An arginine in a loop of the target, a carboxymuconolactone decarboxylase family protein from Actinomycetes, is the landmark of this site: the backbone of a helical, 81-residue minibinder gathers around it through hydrogen bonds. All structures and binding changes described here are a computer model's predictions, not observations.

Target sequence: MARIPYPDVDRLPEHARVALGKMAAPLNLMRMCAHAPMLVKPLLSLSTTLLTRLALSARHRELLILRVARNTGCEYLHAQHRTMALALGLDEDEVDAAWRGQVPHEAFDDVENALLEAADALHRAAAAPPELVGFLDLRLGHERAVEVLVVVGHYRMLAGVLTSLAVDVDPQGEKFVALSGGRRPVAVGDEEAR

Starting binder: SEEEEIEKALEELKETVEAATETVENPEYDIDSDDYQDDLAEFTKKVADLTKKLFKKGVKLSKREIGKIIFLLIGYGSGMV

The two are predicted to dock like this:
């Protein structure tokens, strides 16, 4: 159960209410972030960019996010991004390996293991080792190397918000789709929390 | 007939998901613009309405179909993270 209540949408400033109102099924994270209404649009803009406009592949992006979820113990990110990774075509063994596996893992090629290693290194310290950054830069190029670092940092920041406020996990899979188009308090989180 | 209504809804859902995907992945479309946000709100509302209609009729969508719908609804309609 969240450590602070979700905001009353009717009492939000108009710009935040409009931004949330354009969402078909606002996630609990975005509902919670609306307590800080000036952050809603920037967080949405950056998150949307990271999910849809990167040169980095969706596969590589989701491996990074799953690893961040593991390192931070963030069940919210794990649940959301397990669903997304499976939908993108990762198999369950790959999702489990990114989430629980030791690095290097036989499920992944050398670039993918370096991505997981980078997420692990950034969890332990402010900077990834220069040789690891150099390898990613050599294999992926400057643009994707920067994107890797930004993805890891962004999702670590979100994990901090999610875990600190104990934000309820949203419904997953077909259940989320069936509930889409409504902004109802999520009693369903109790059924999905395990 | 009910089967014709289901086929129409499935085709319309497929077309809407494809149009939404093109909008989502268009690097020239400013994601911060009111036009972009209005287009996505319209697409995601239509996707939500069509899927509810299909679910009411007992239609089960495949994991891949559900995943694409979730990605669109989460990525643009819900502020996914």
């Amino acid at each position: 159960m969240a450590r602070i209540p979700y905001p009353d949408v009717d009492r939000l400033p108009e710009h935040a209410r409009v931004a949330l109102g354009k969402m078909a099924a606002p996630l609990n994270l975005m509902r919670m972030c609306a307590h800080a209404p000036m952050l809603v649009k920037p967080l949405l803009s950056l998150s949307t960019t990271l999910l849809t406009r990167l040169a980095l592949s969706a596969r590589h992006r989701e491996l990074l996010i799953l690893r961040v979820a593991r390192n931070t113990g963030c069940e919210y990110l794990h649940a959301q991004h397990r669903t997304m990774a499976l939908a993108l075509g990762l198999d369950e063994d790959e999702v489990d390996a990114a989430w629980r596996g030791q690095v290097p893992h036989e499920a992944f090629d050398d670039v993918e293991n370096a991505l997981l290693e980078a997420a692990d290194a950034l969890h332990r310290a402010a900077a990834a080792p220069p040789e690891l950054v150099g390898f990613l830069d050599l294999r992926l190029g400057h643009e994707r190397a920067v994107e890797v670092l930004v993805v890891v940092g962004h999702y670590r920041m979100l994990a901090g918000v999610l875990t600190s406020l104990a934000v309820d996990v949203d419904p997953q899979g077909e259940k989320f789709v069936a509930l889409s188009g409504g902004r109802r308090p999520v009693a369903v989180g109790d059924e999905e929390a395990r | 007939s009910e089967e014709e209504e289901i086929e129409k809804a499935l085709e319309e859902l497929k077309e809407t998901v494809e149009a939404a995907t093109e909008t989502v992945e268009n690097p020239e479309y400013d994601i911060d613009s009111d036009d972009y946000q209005d287009d996505l709100a319209e697409f995601t509302k239509k996707v939500a309405d069509l899927t509810k209609k299909l679910f009411k009729k007992g239609v089960k969508l495949s994991k891949r179909e559900i995943g694409k719908i979730i990605f669109l609804l989460i990525g643009y309609g819900s502020g996914m993270v």

That arginine is target R53. Each design below makes substitutions in the best binder so far, called the incumbent, and is compared with it.

## Design 1

Binder loop residues K60 and L61 only graze target E174. Are K to Y at position 60 and L to K at position 61 predicted to strengthen or weaken binding?

Result: Predicted to weaken it. The pose shifts, Y60 rests against target E191, and K61 finds no lasting partner. Losing leucine's nonpolar bulk may outweigh the new contact.

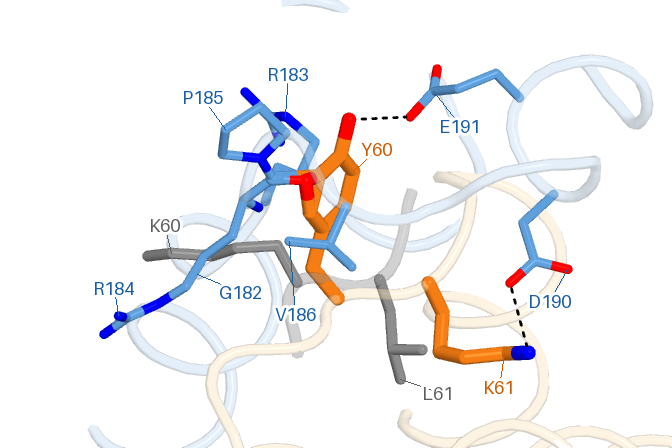
K to Y at position 60 and L to K at position 61 near target P185 and E191, with the old binder overlaid on the new pose (old side chains gray, new orange, target blue). Here and below, any dashes link polar atoms that lie close in one sampled model; some don't hold up in repeat predictions, and the text doesn't count them.

## Design 2

Binder F55, in helix 2, lies against target E174, V177 and A178. Would F to I at position 55 be preferred over the incumbent?

Result: No; neither is predicted to bind better. I55 loses those contacts, but in the shifted pose binder D34 forms a salt bridge with target K22 and binder I70 meets target A87, perhaps compensating.

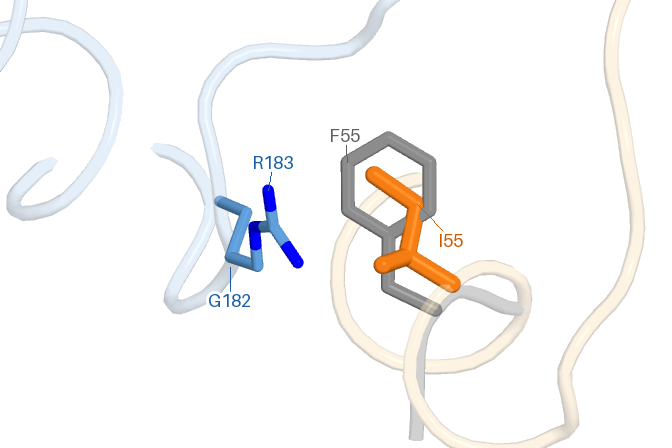
F to I at position 55 near target G182 and R183, with the old binder overlaid on the new pose.

## Design 3

Binder L73, in helix 3, touches target F176. The terminal V81 touches target L29 and L158, and its backbone bonds to target H81. After L to A at position 73 and V to K at position 81, how well should the binder bind?

Result: Probably less well than before. A73 still reaches target F176, while K81 lies among target Y76, L77, H81 and Y155. A smaller nonpolar contact or a partly buried charge could be responsible.

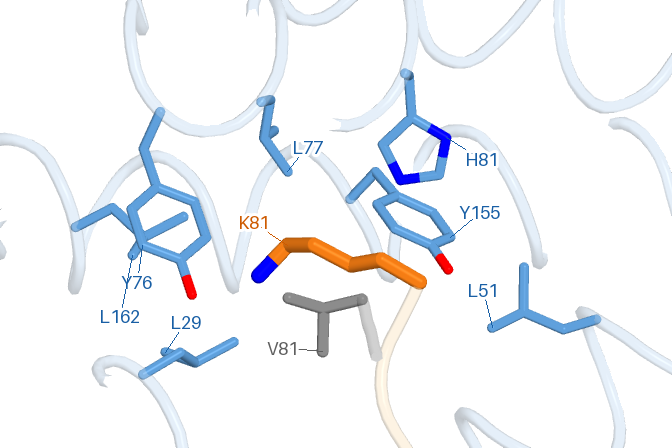
V to K at position 81 among target L29, Y76, L77, H81 and Y155.

## Design 4

Binder E22, in helix 1, has no lasting target contact; loop residue N26 bonds to target R53 through its backbone. Will E to K at position 22 and N to D at position 26 let the binder engage more strongly?

Result: No, about as strongly in the model. Binder K22 stays free and D26 keeps the bond, which plausibly explains the tie.

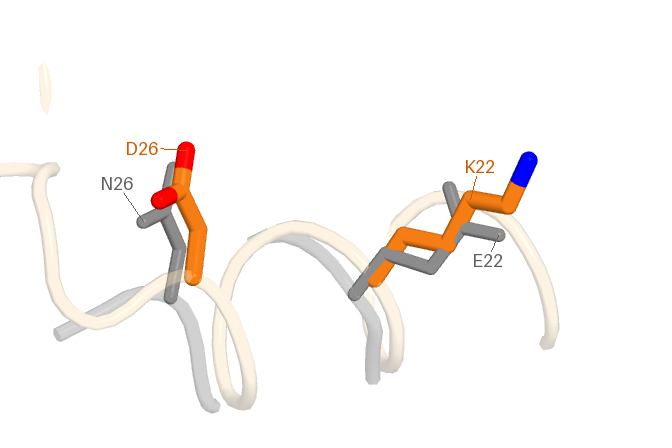
E to K at position 22 and N to D at position 26, with no target residue close enough to draw.

## Design 5

Binder N26 makes that backbone bond, and A41, in helix 2, sits against target K22. Are N to W at position 26 and A to Q at position 41 harmful or helpful to the complex?

Result: Predicted to be very harmful. No reliable pose emerges, so contacts cannot explain it. Either larger side chain might be hard to accommodate.

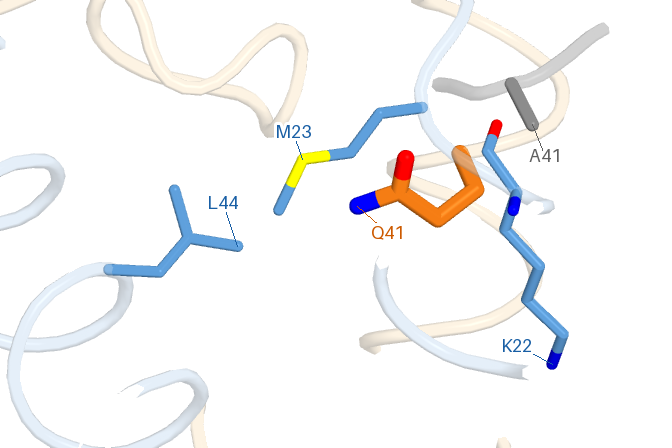
A to Q at position 41 near target K22, M23 and L44.

## Design 6

Binder V24, in helix 1, touches target T52 and bonds through its backbone to target R53. Binder Q37, in helix 2, brushes target K22. Are V to Q at position 24 and Q to E at position 37 predicted to strengthen or weaken binding?

Result: Predicted to strengthen it, so both enter the incumbent. Q24 keeps its contacts and adds a backbone bond to target T52, while E37 forms salt bridges with target K22 and K41. An acid suits those lysines, though either substitution may contribute.

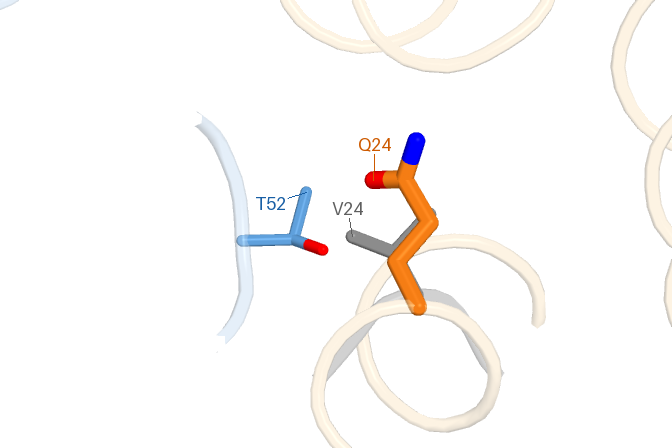
V to Q at position 24 beside target T52.

## Design 7

Binder N26 still offers its backbone to target R53. Would N to W at position 26, alone, be preferred over the incumbent?

Result: No, the incumbent is predicted to bind far better. Again no reliable pose emerges, so tryptophan could account for design 5. Since aspartate is tolerated, the loop may need a small polar residue to hold its shape.

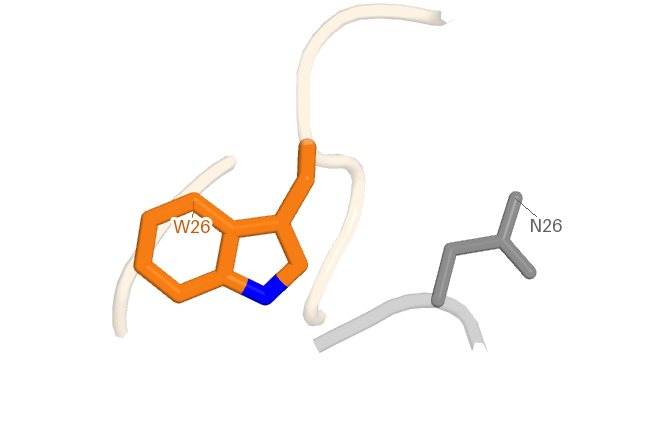
N to W at position 26, overlaid on the earlier pose, with no target residue close enough to draw.

## Design 8

Binder D49, in helix 2, has no lasting target contact; G75, in helix 3, makes a backbone bond to target T48. After D to N at position 49 and G to S at position 75, how well should the binder bind?

Result: Probably better than before, and both are carried forward. N49 stays free, while S75 keeps the bond and touches target L51, perhaps filling a small gap. The pose shifts, bringing binder K45 onto target G21, K22 and A24 and releasing target S180. Credit cannot be divided.

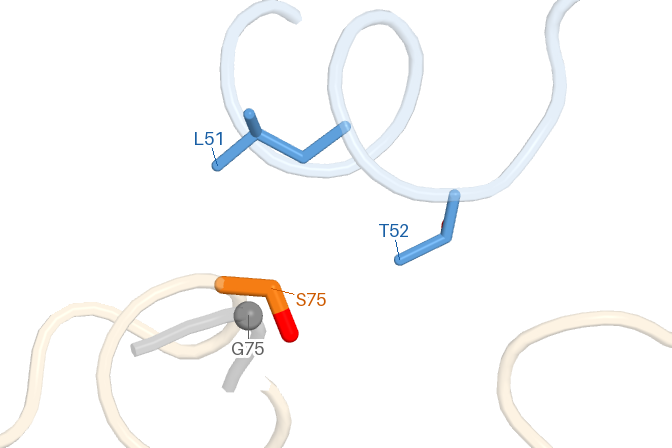
G to S at position 75 beside target L51 and T52.

## Design 9

Binder Y36, in helix 2, lightly touches target T48 and R53. Will Y to L at position 36 let the binder engage more strongly?

Result: No, far less strongly by prediction. L36 only grazes target R53, and the shifted pose separates binder I31 from target T49 and binder A41 from target K22. The ring may brace neighbouring interface residues.

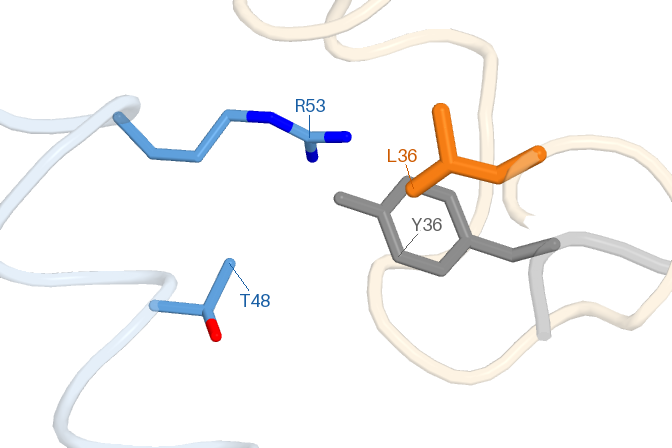
Y to L at position 36 near target T48 and R53.

## Design 10

Binder Y76, in helix 3, rests against target M23. Is Y to Q at position 76 harmful or helpful to the complex?

Result: Predicted to be very helpful; this becomes the incumbent. Q76 only skims target M23, L44 and T48, but the pose shifts so that binder T51 and F55 meet target F176, with F55 also on target K175. The bulky ring may have obstructed this seating.

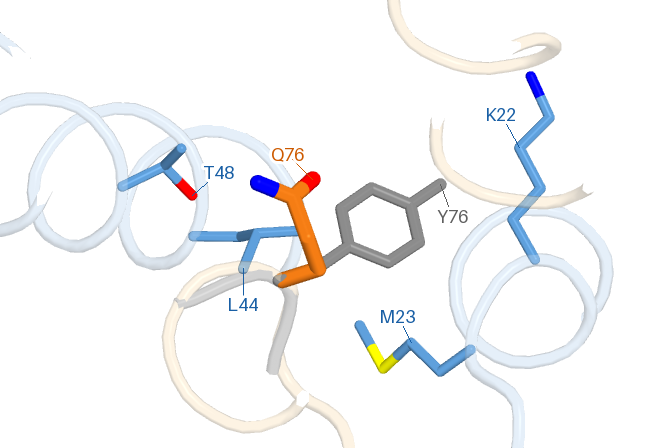
Y to Q at position 76 near target M23, L44 and T48.

## Design 11

In helix 3, binder K63 forms a salt bridge with target E92, close to the like-charged target R82. Binder I66 contacts target G173, F176 and V177. Are K to T at position 63 and I to T at position 66 predicted to strengthen or weaken binding?

Result: Predicted to weaken it. T63 loses the salt bridge, and T66 touches target F176 and S180. Lost charge pairing or poorer nonpolar cover could explain it.

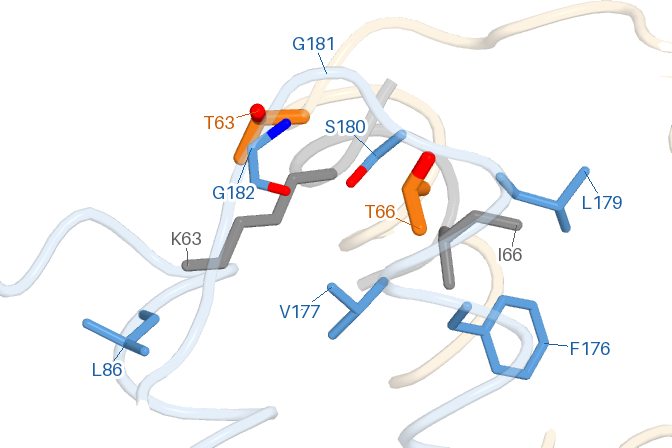
K to T at position 63 and I to T at position 66 near target F176, V177 and S180.

## Design 12

Binder loop residue I31 touches target T48, T49 and R53; I74, in helix 3, touches target L27, Q80 and M84. Would I to F at position 31 with I to K at position 74 be preferred over the incumbent?

Result: No, the incumbent is predicted to bind far better. The pose shifts; F31 adds target S45, but binder D32 loses its bond there. K74 bonds to target Q80 and Q172, abandoning L27 and M84. Crowding and lost nonpolar packing are both plausible.

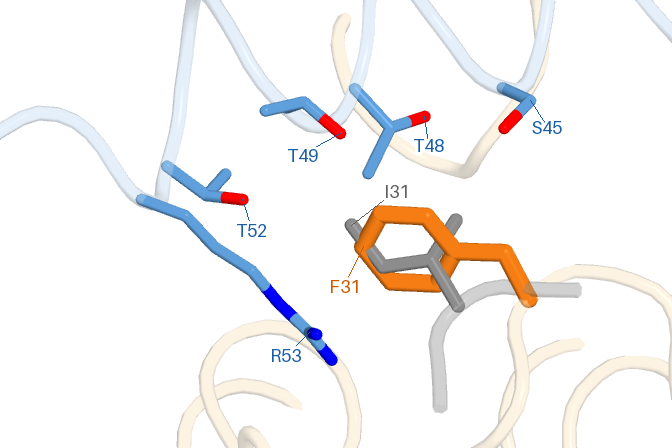
I to F at position 31 against target S45, T48, T49 and R53.

## Design 13

In helix 3, binder E65 has no lasting target contact, while F71 lies on target L51 and M84. After E to D at position 65 and F to Y at position 71, how well should the binder bind?

Result: Probably less well than before. D65 stays free. Y71 adds hydrogen bonds to target R61 and the L51 backbone, but binder T51 and F55 leave target F176. Accommodating the hydroxyl may displace the binder.

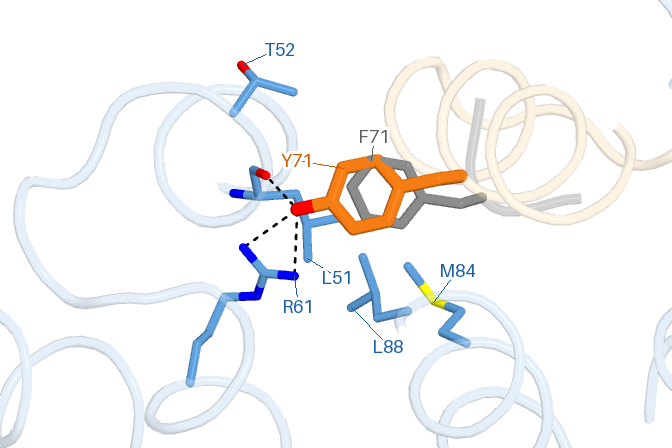
F to Y at position 71 among target L51, R61, M84 and L88.

## Design 14

Binder F71 lies on target L51 and M84; V81 now touches target A25 and bonds through its backbone to target K175. Will F to Y at position 71 and V to T at position 81 let the binder engage more strongly?

Result: No, less strongly in the model. T81 keeps only the bond. Y71 repeats its hydrogen bonds, and binder T51 again leaves target F176. Tyrosine is the shared suspect, though never tested alone.

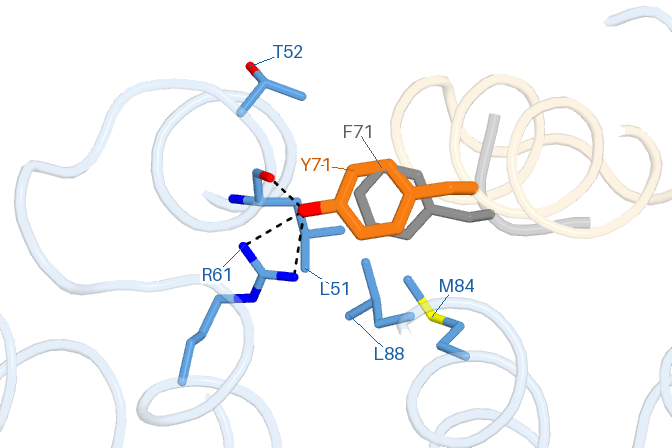
F to Y at position 71 beside target L51, R61 and M84.

## Design 15

In helix 3, binder R64 bonds to the backbone of target A87, and I74 touches target L27, Q80 and M84. Are R to H at position 64 and I to T at position 74 harmful or helpful to the complex?

Result: Predicted to be harmful. H64 loses its partner, T74 retains only target M84, and binder T51 and F55 slip off target F176. Both replacements may be too short.

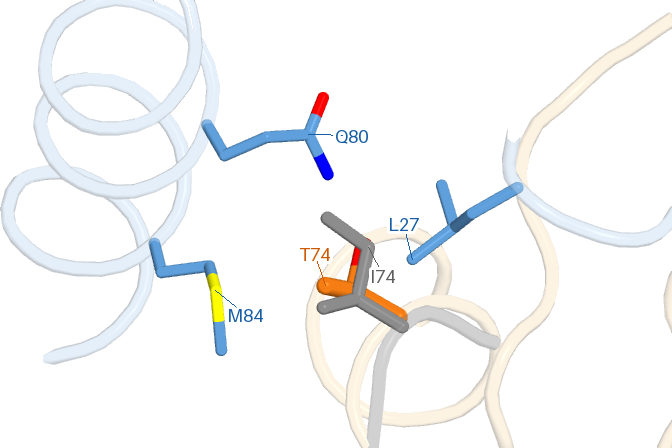
I to T at position 74 near target L27, Q80 and M84.

## Design 16

Binder Q24 touches target T52 and makes a backbone bond to target R53; binder T51, in helix 2, touches target F176. Are Q to R at position 24 and T to Q at position 51 predicted to strengthen or weaken binding?

Result: Predicted to weaken it greatly. R24 keeps its contacts, but Q51 moves to target V177 and binder K45 leaves target G21 and K22. The longer glutamine may unseat helix 2, or arginine may be repelled by target R53.

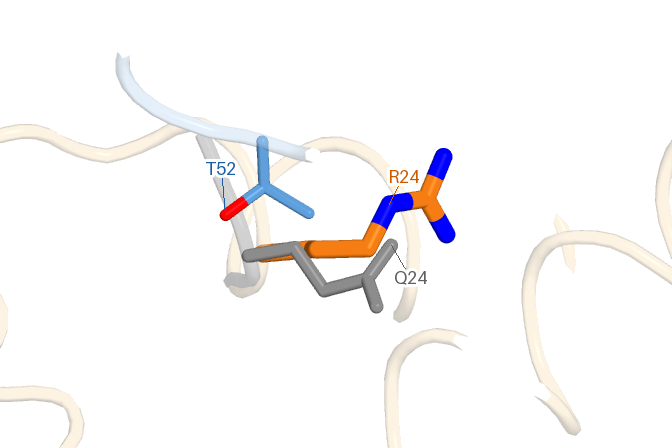
Q to R at position 24 beside target T52.

## Design 17

In helix 3, binder I66 contacts target G173, F176 and V177, and I70 contacts target T83 and Q172. Would I to V at position 66 with I to R at position 70 be preferred over the incumbent?

Result: No; neither is predicted to bind better. V66 loses only target G173. R70 keeps its neighbours and adds hydrogen bonds to target Q172, possibly offsetting that loss.

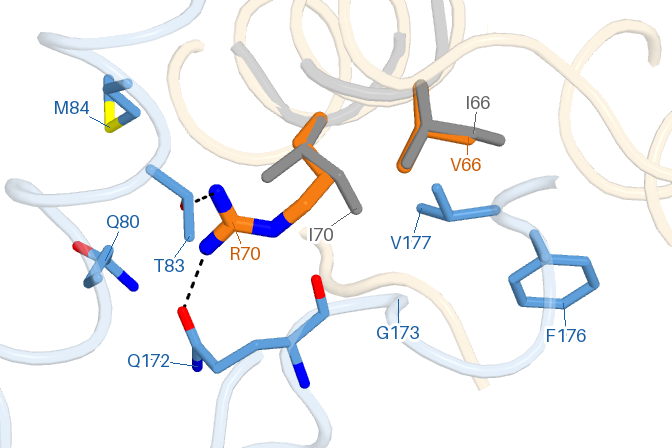
I to V at position 66 and I to R at position 70 near target T83, Q172, F176 and V177.

## What this target wants

Design 10 is the overall best, predicted to bind far better than the start. It carries Q24, E37, N49, S75 and Q76.

Final binder: SEEEEIEKALEELKETVEAATETQENPEYDIDSDDYEDDLAEFTKKVANLTKKLFKKGVKLSKREIGKIIFLLISQGSGMV

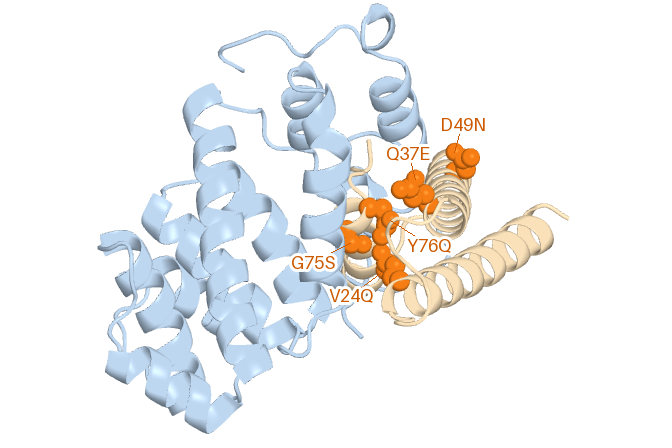
The final complex, with the target pale blue, the binder pale orange and side chains that differ from the start as orange spheres.

The predictions favor backbone bonds from binder positions 24, 26 and 29 to target R53, with a small polar residue at 26 and tyrosine at 36. They favor acids at binder 37 and 38 facing target K22, and long basic side chains at 63 and 64 reaching target E92 and A87.

Nonpolar contacts appear to carry much of the rest: binder I31 on target T48 and T49, binder F71 and I74 around target M84, and binder T51, F55 and I66 on target F176. Serine suits binder position 75, and glutamine is strongly favored over tyrosine at 76.

The predictions argue against tryptophan at binder position 26 and leucine at 36. Less certainly, since these come paired with other substitutions, they discourage tyrosine at 71, polar residues at 74, and new hydrogen bonds gained at the cost of packing against target F176.